We began with a 79-residue minibinder against VapC, a bacterial ribonuclease.

The target sequence: MIAVDTNILIYAHRRETDLNVAATAELVRLAEGTEPWTLPVFCLTEFMRVVTHQRVFNPPSTIAQAMDFINGIVAAPTCHVALPGADFLQHLETTVRRADARGNLMFDAQIAALCREHGIAAILTNDRDFERFDRLQVRYLDKASGRTDKG

The starting binder: SDEVLEAVLESAEARRRGIAALKEIVKDKSDIRANFIKNQLAQATEDDFEDVLRFGMLLLPDEDQEKLRRKFAEILAEQ

Structure prediction before any mutation:
Amino acid sequence: MIAVDTNILIYAHRRETDLNVAATAELVRLAEGTEPWTLPVFCLTEFMRVVTHQRVFNPPSTIAQAMDFINGIVAAPTCHVALPGADFLQHLETTVRRADARGNLMFDAQIAALCREHGIAAILTNDRDFERFDRLQVRYLDKASGRTDKG
Amino acid sequence: SDEVLEAVLESAEARRRGIAALKEIVKDKSDIRANFIKNQLAQATEDDFEDVLRFGMLLLPDEDQEKLRRKFAEILAEQ
């Protein structure tokens, strides 16, 4: 099972991004496949923050545009939104201590901790900072084919 | 190559009518491919229409691609 990080959603949503086609192709492949895949809830909230931010995108996405995009993806039968469970704080502590995660790395650490809690061993992202987290295989988009690469 | 698509892309009026045709094809669909196409249509300005038409032709299932090609042929015949 693979988790999908925030930046993949941003690329697939914003047409002007260099990785738009590659991110779209990968999300379509996951949605039309047979294997379950996961959207961490923290990635959905970060997506909303980034795409509606007037200092990040011009024009920024409206709330309706951003929510329509999310709803279209989570409607896929193979997509599962992962929520923190009862043991999340314990998994967060383990994750942060083992990676020595500080400051801004905390955003990535909470996603890695959620993956650990749910037994998710791989993440699709364009963020190399995820390589700091053990037990999490990092996969990257490939611009030319939309295929993922192992990090 | 897709000759009908390339012909529609040559004029601004044909591109506008092509976009209208693409909107019509996806408007009542709720599958992932239709939702990605609707996402691009919602953000598009006229400067984007060529790219959005190429994206739609790339992403649509074969049956809907053929439907769109028939609409393109109608647009070109009316010029």
């Amino acid at each position: 099972m693979i988790a999908v990080d925030t930046n993949i959603l941003i690329y697939a949503h914003r047409r002007e991004t260099d990785l738009n086609v590659a991110a779209t192709a990968e999300l379509v492949r996951l949605a039309e496949g047979t294997e379950p895949w996961t959207l961490p809830v923290f990635c959905l909230t970060e997506f909303m923050r980034v795409v509606t931010h007037q200092r990040v995108f011009n024009p920024p996405s409206t709330i309706a545009q951003a929510m329509d995009f999310i709803n279209g993806i989570v409607a896929a039968p193979t997509c599962h939104v992962a929520l923190p469970g009862a043991d999340f704080l314990q998994h967060l502590e383990t994750t942060v201590r083992r990676a020595d995660a500080r400051g801004n790395l905390m955003f990535d650490a909470q996603i890695a901790a959620l993956c650990r809690e749910h037994g998710i061993a791989a993440i699709l992202t364009n963020d190399r900072d995820f390589e700091r987290f053990d037990r999490l295989q990092v996969r990257y988009l490939d611009k030319a084919s939309g295929r993922t690469d192992k990090g | 190559s897709d000759e009908v698509l390339e012909a529609v892309l040559e004029s601004a009026e044909a591109r506008r009518r092509g976009i209208a045709a693409l909107k019509e094809i996806v408007k009542d669909k709720s599958d992932i491919r239709a939702n990605f196409i609707k996402n691009q249509l919602a953000q598009a300005t006229e400067d984007d229409f060529e790219d959005v038409l190429r994206f739609g032709m790339l992403l649509l299932p074969d049956e809907d691609q053929e439907k769109l090609r028939r609409k393109f042929a109608e647009i070109l015949a009316e010029q």

The binder made contact through its third and fourth helices. From helix 3, Ile32 and Phe36 rested on a largely nonpolar stretch of the target, Arg33 paired with the target's Glu32, and Asn39, Gln40 and Gln43 made hydrogen bonds around its His13 and Asn20. From helix 4, Asp48 and Asp51 formed salt bridges to the target's Arg15, while Phe55 and Leu59 lay against its Thr24.

Each trial mutated the best design so far, which I'll call the reference. All the structures and binding effects here, however plausible, were computed and not measured.

## Trial 1: F36P + F55Y

The binder's Phe36, in helix 3, touched the target's Ala12, Thr24, Leu27, Val28 and Phe69, and its Phe55 touched Thr24. Replacing both was predicted to impair binding severely, and no reliable bound structure emerged. Proline lacks the backbone NH that a helix needs, which made it the likelier culprit, though the two mutations weren't separated.

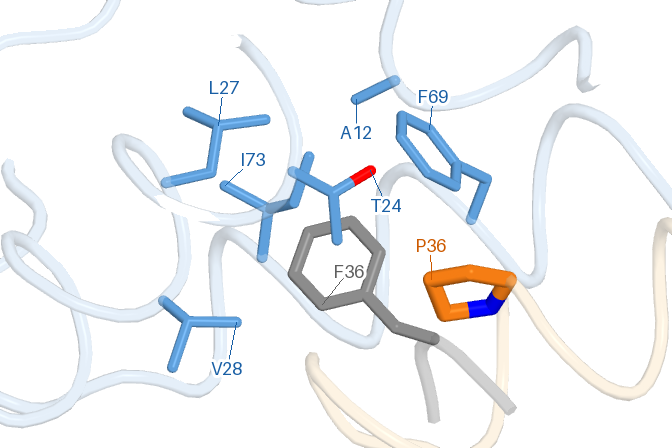
F36P near the target's Thr24, Leu27, Val28 and Phe69, with the old side chain gray, the new one orange and target residues blue. These views use one predicted model apiece and draw its polar contacts as dashes; the text counts only contacts that most of the models share.

## Trial 2: A21V + I32F

The binder's Ala21, in helix 2, had no lasting target contact, whereas its Ile32 sat against the target's Ala31, Glu32 and Ile73. The result was a large predicted loss, again without a trustworthy placement. Phenylalanine may have been too bulky there, or valine may have disturbed the binder's own fold.

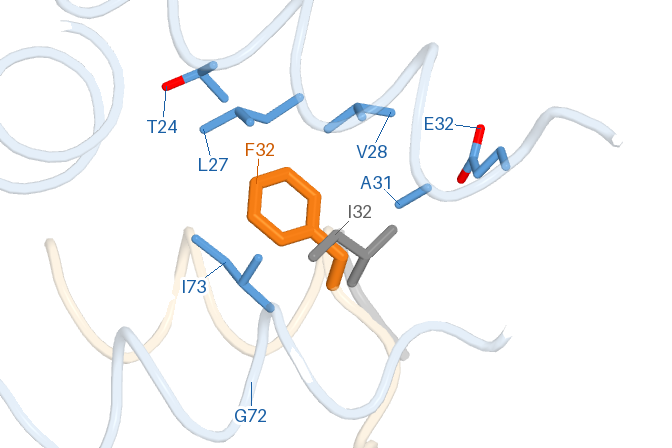
I32F, laid onto the earlier design's pose, near the target's Ala31, Glu32 and Ile73.

## Trial 3: L59F

Leu59, in the binder's helix 4, touched only the target's Thr24. With phenylalanine, the design was predicted to bind more tightly, and it became the reference. The ring covered Val21, Thr24 and Ala25, and the binder's Gln40 and Gln43 made additional contacts with Arg15. Those small target side chains probably left room for a broad ring to bury more surface.

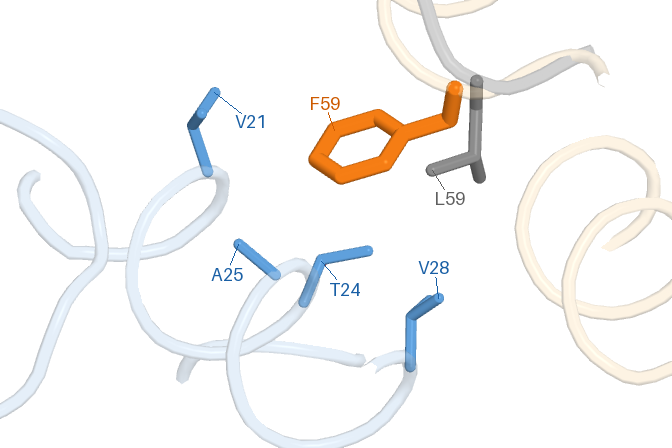
L59F beside the target's Val21, Thr24, Ala25 and Val28.

## Trial 4: R33K + F59M

The binder's Arg33 lay on the target's Val28 and formed a salt bridge with Glu32, while Phe59 covered Val21, Thr24 and Ala25. Predicted affinity was lower for this pair. Lysine preserved arginine's contacts, but methionine only grazed Thr24 and Val28, and the binder's Gln40 lost its hydrogen bonds to Arg15 and Asn20. That suggested the missing ring mattered more.

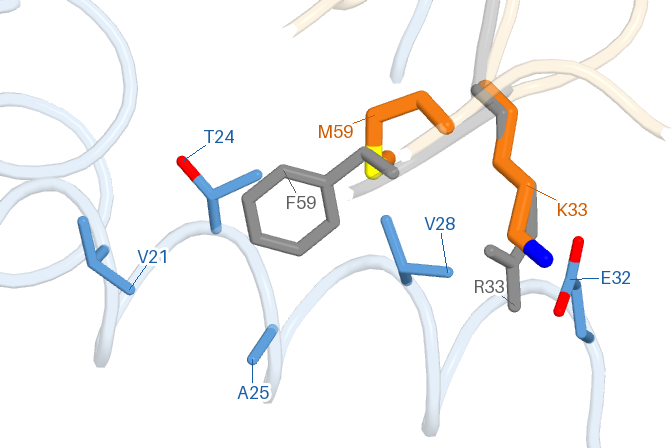
R33K + F59M with the target's Val21, Thr24, Ala25, Val28 and Glu32.

## Trial 5: I32Q + F55T

Here two nonpolar binder residues became polar: Ile32, against the target's Ala31, Glu32 and Ile73, and Phe55, against Thr24. The predicted loss was large, and the binder could not be placed with confidence. Giving up hydrophobic packing on both helices was a plausible cause, with each mutation's share unknown.

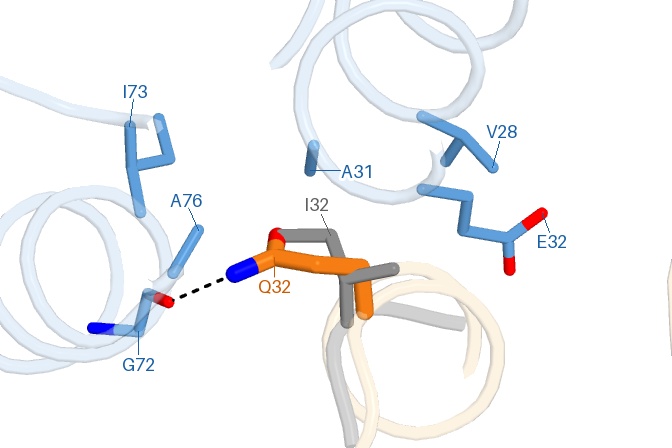
I32Q among the target's Val28, Ala31, Glu32 and Ile73.

## Trial 6: Q43L

Gln43, in the binder's helix 3, hydrogen-bonded to the backbone of the target's His13 and Arg15 and also leaned on Arg15. Leucine was predicted to impair binding greatly. It settled against His13 and Gln65 but could make neither hydrogen bond, and the binder's Gln40 lost its bonds to Arg15 and Asn20 as well. In this reference, the new packing apparently couldn't replace that polar network.

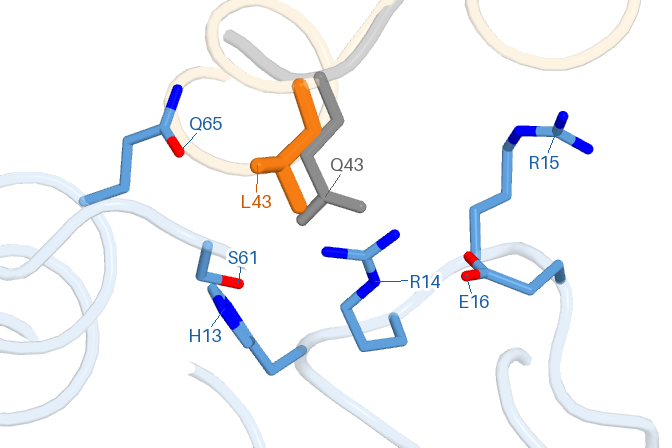
Q43L near the target's His13, Arg14, Arg15 and Gln65.

## Trial 7: D51Y + F59S

In helix 4, the binder's Asp51 formed a salt bridge with the target's Arg15, and Phe59 covered Val21, Thr24 and Ala25. The variant was predicted to bind far more weakly. Tyrosine lay against Arg15 without pairing with its charge, and serine made no consistent contact. Uncovering the patch beneath the ring was probably costly, though the salt bridge disappeared along with it.

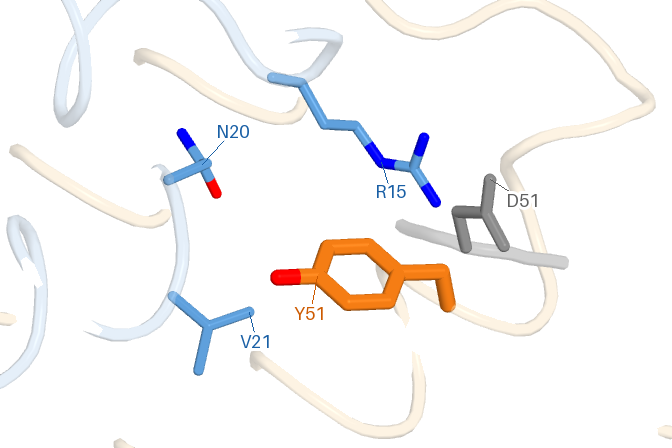
D51Y with the target's Arg15, Asn20 and Val21.

## Trial 8: I32T

This trial changed only the binder's Ile32, which contacted the target's Ala31, Glu32 and Ile73. Threonine gave a predicted loss. It reached just Val28 and Ala31, and the binder's Phe36 also lost touch with Ile73. Threonine is branched like isoleucine but smaller and more polar, so it likely filled this nonpolar site less well.

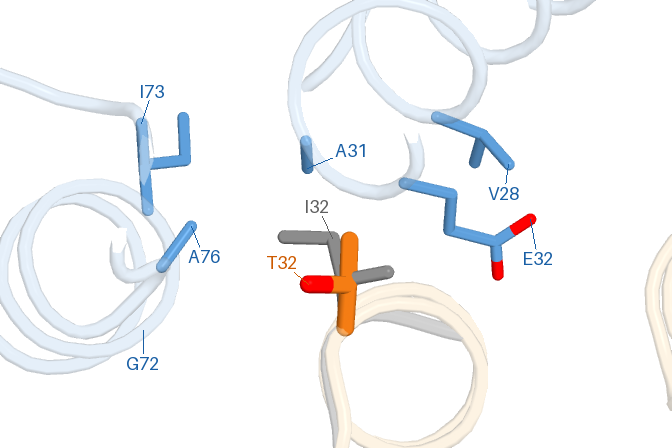
I32T near the target's Val28, Ala31, Glu32 and Ile73.

## Trial 9: Q43E

The binder's Gln43, bonded to the backbone of the target's His13 and Arg15, became an acid of nearly the same shape. Predicted affinity was much lower. Glutamate kept the bond to Arg15, lost the one to His13, and put a negative charge near the target's Glu16. Repulsion and the loss of glutamine's hydrogen-bond donor could both have contributed.

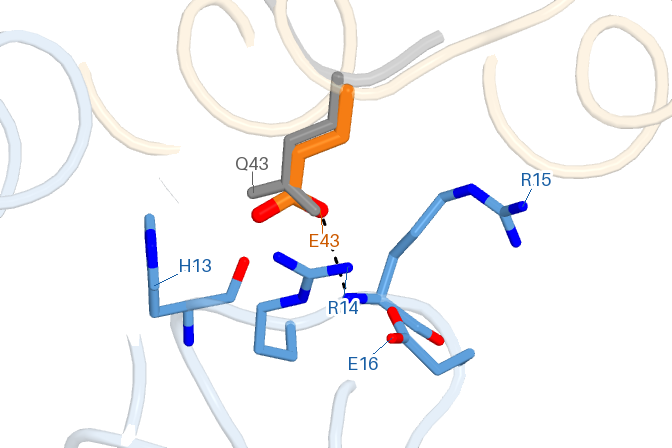
Q43E beside the target's His13, Arg14, Arg15 and Glu16.

## Trial 10: Q40N

Gln40, in the binder's helix 3, lay against the target's Arg15 and hydrogen-bonded to it and to Asn20. Shortening it left predicted binding essentially unchanged, so the reference kept glutamine. Asparagine held on to Arg15 but not Asn20, which suggested that the Asn20 bond contributed little.

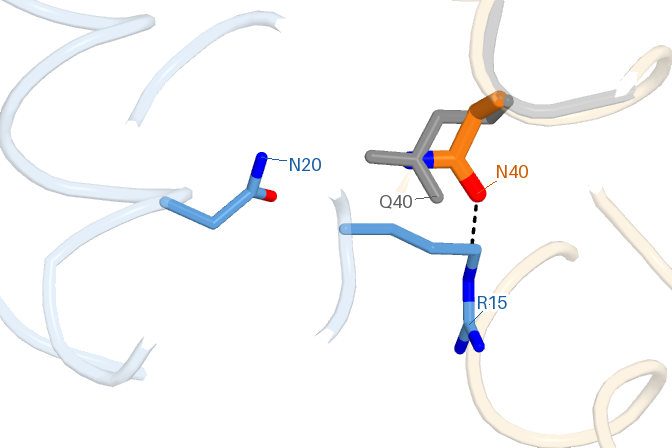
Q40N with the target's Arg15 and Asn20.

## Trial 11: F36W

In this reference, the binder's Phe36 nestled among the target's Thr24, Leu27, Val28, Phe69 and Ile73. Tryptophan brought a large predicted loss, with no dependable model of the complex. The hollow between those target helices was probably too small for a double ring.

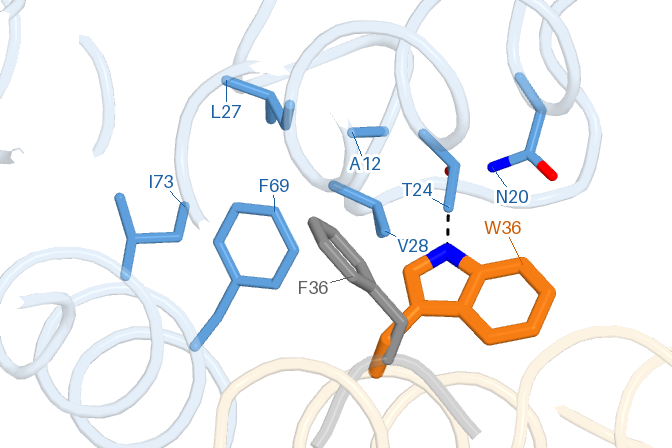
F36W among the target's Thr24, Leu27, Val28, Phe69 and Ile73.

## Trial 12: Q43N + F55Y

The binder's Gln43 bonded to the target backbone at His13 and Arg15, and its Phe55 rested on Thr24. Together these mutations were predicted to impair binding sharply. Tyrosine stayed on Thr24 and added a hydrogen bond to it, but asparagine only brushed His13 and Gln65, and the binder's Gln40 lost its bonds to Arg15 and Asn20. Asparagine seemed too short to sustain the network, although a cost from tyrosine couldn't be excluded.

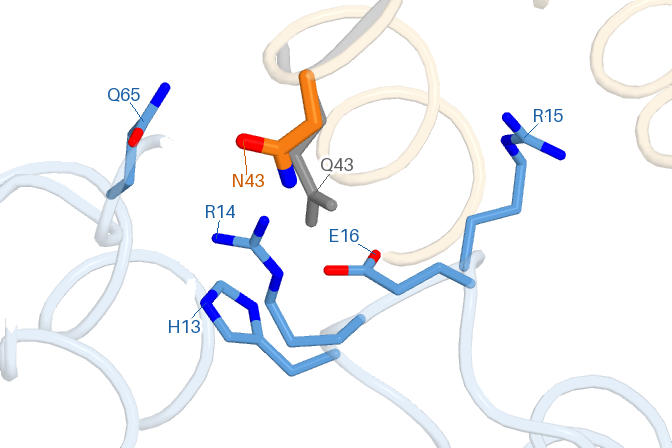
Q43N near the target's His13, Arg15, Glu16 and Gln65.

## Trial 13: F36L + L58R

The binder's Phe36 occupied the hollow lined by the target's Thr24, Leu27, Val28, Phe69 and Ile73, while Leu58, in helix 4, scarcely reached Val21. This pair gave a predicted gain and was carried forward as the reference.

Leucine touched the hollow only lightly, and arginine packed against Val21. The binder's Ile32 now reached Val28, Asn35 bonded to the backbone of Gly72, and Asp51 packed against Arg15. Meanwhile Gln40 lost its bonds to Arg15 and Asn20, and Gln43 stopped leaning on Arg15. Perhaps the smaller side chain let helix 3 settle differently, or arginine's long stem added useful surface. Neither mutation was tried alone.

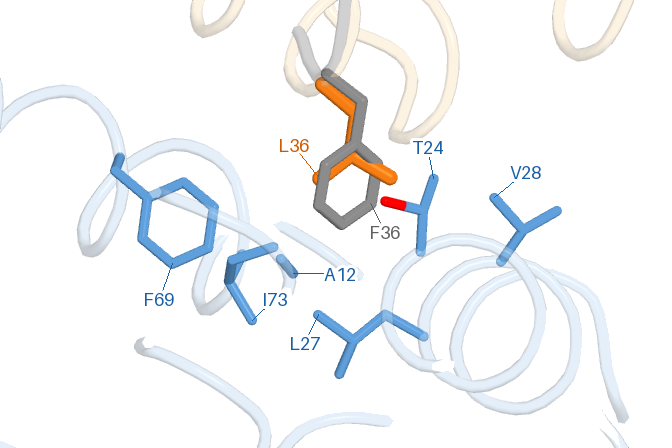
F36L with the target's Thr24, Leu27, Val28, Phe69 and Ile73.

## Trial 14: Q43L + G56A

By now the binder's Gln43 bonded only to the backbone of the target's His13, and Gly56, in helix 4, had no regular target contact. The pair was predicted to improve binding and became the reference.

Leucine again packed on His13 and Gln65, and the binder's Gln40 left Arg15 and bonded to the backbone of Ala12. Why did the result differ from trial 6? Much of the polar network had already gone, so leucine probably had less to disrupt. Alanine made no lasting contact either, but it may have steadied its helix, so the credit couldn't be assigned.

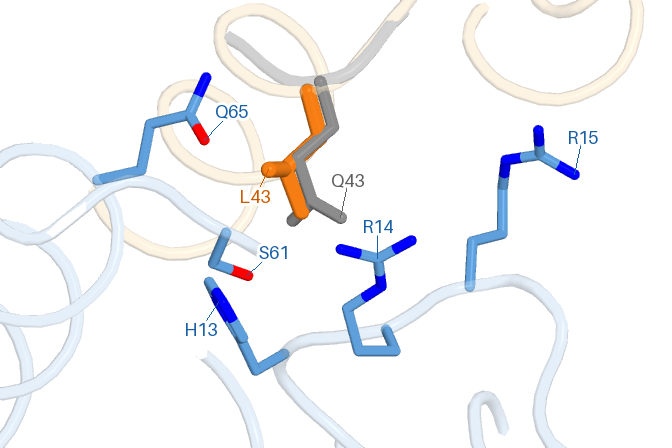
Q43L beside the target's His13, Arg15, Ser61 and Gln65.

## Trial 15: L43V

The binder's Leu43 spanned the target's His13 and Gln65. With valine, the design was predicted to bind more weakly. Only the Gln65 contact remained, suggesting that a nonpolar residue here needed leucine's length to reach both.

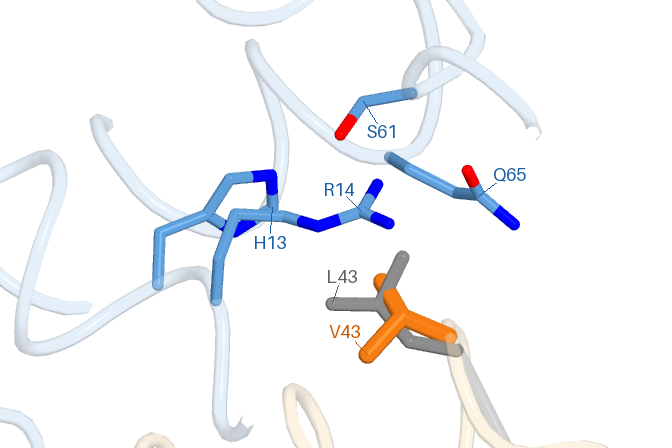
L43V near the target's His13, Arg14, Ser61 and Gln65.

## Trial 16: N39Y + L43R

Asn39, in the binder's helix 3, hydrogen-bonded to both the backbone and side chain of the target's His13, and packed on His13 and Phe69. Leu43 lay on His13 and Gln65. Changing both produced a large predicted loss.

Tyrosine retained those contacts and added Gln65, but arginine gave up leucine's packing and sat near the target's positive Arg14. The backbone-directed bonds from the binder's Gln40 to Ala12 and Ala42 to Gln65 also vanished. Charge repulsion was a likely cause, possibly compounded by tyrosine's bulk.

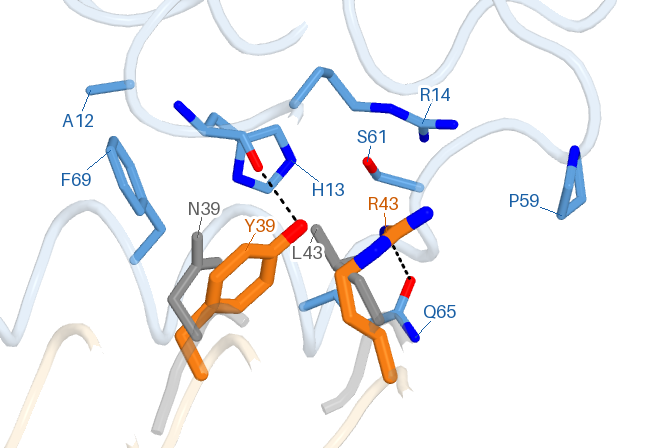
N39Y + L43R with the target's His13, Arg14, Gln65 and Phe69.

## Trial 17: D51Q

The binder's Asp51 lay against the target's Arg15 and formed a salt bridge with it. Glutamine made no appreciable difference to predicted affinity, and the reference stayed as it was. The packing survived without the charge pair, perhaps because the binder's Asp48 already supplied one.

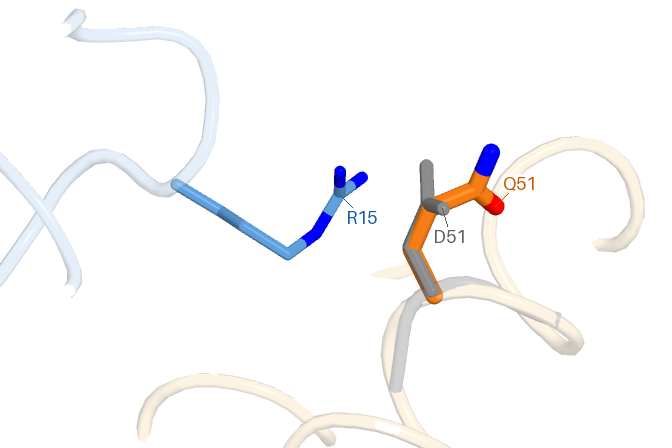
D51Q beside the target's Arg15.

## The design and its target

The best design came from trial 14 and carried F36L + Q43L + G56A + L58R + L59F. Its interface was modelled with confidence, and it was predicted to bind far more tightly than the starting design.

The final binder: SDEVLEAVLESAEARRRGIAALKEIVKDKSDIRANLIKNQLALATEDDFEDVLRFAMRFLPDEDQEKLRRKFAEILAEQ

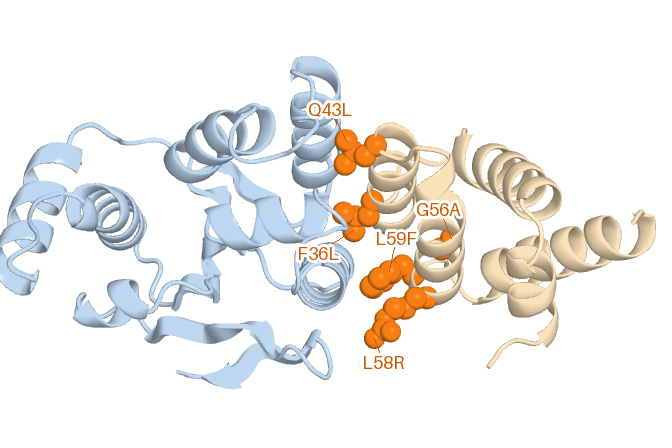
The whole final complex, with the target pale blue, the binder pale orange and side chains that differ from the start as orange spheres.

So what did this target want? The predictions favored nonpolar side chains of well-matched size. These were isoleucine at binder position 32, against the target's Val28, Ala31 and Ile73, and phenylalanine at 59, over Val21, Thr24 and Ala25. Leucine at 36 was favored together with arginine at 58, while Phe55 stayed on the target's Thr24. Position 43 depended on its surroundings: glutamine was preferred while the polar network was intact, and leucine, on His13 and Gln65, later on and alongside Ala56.

Around this packing, the best model kept the binder's Asn39 bonded to His13 and Asn35 to Gly72, with Arg33 and Asp48 pairing with the target's Glu32 and Arg15, though none of these was tested alone. Asparagine at 40 and glutamine at 51 were tolerated.

The predictions argued against tryptophan at 36, threonine at 32, and shorter side chains at 43. Charge at 43 also looked unfavorable, with the target's Arg14 and Glu16 both close by. On the weaker evidence of paired mutations, they also discouraged proline at 36, phenylalanine or glutamine at 32, and giving up the ring at 59.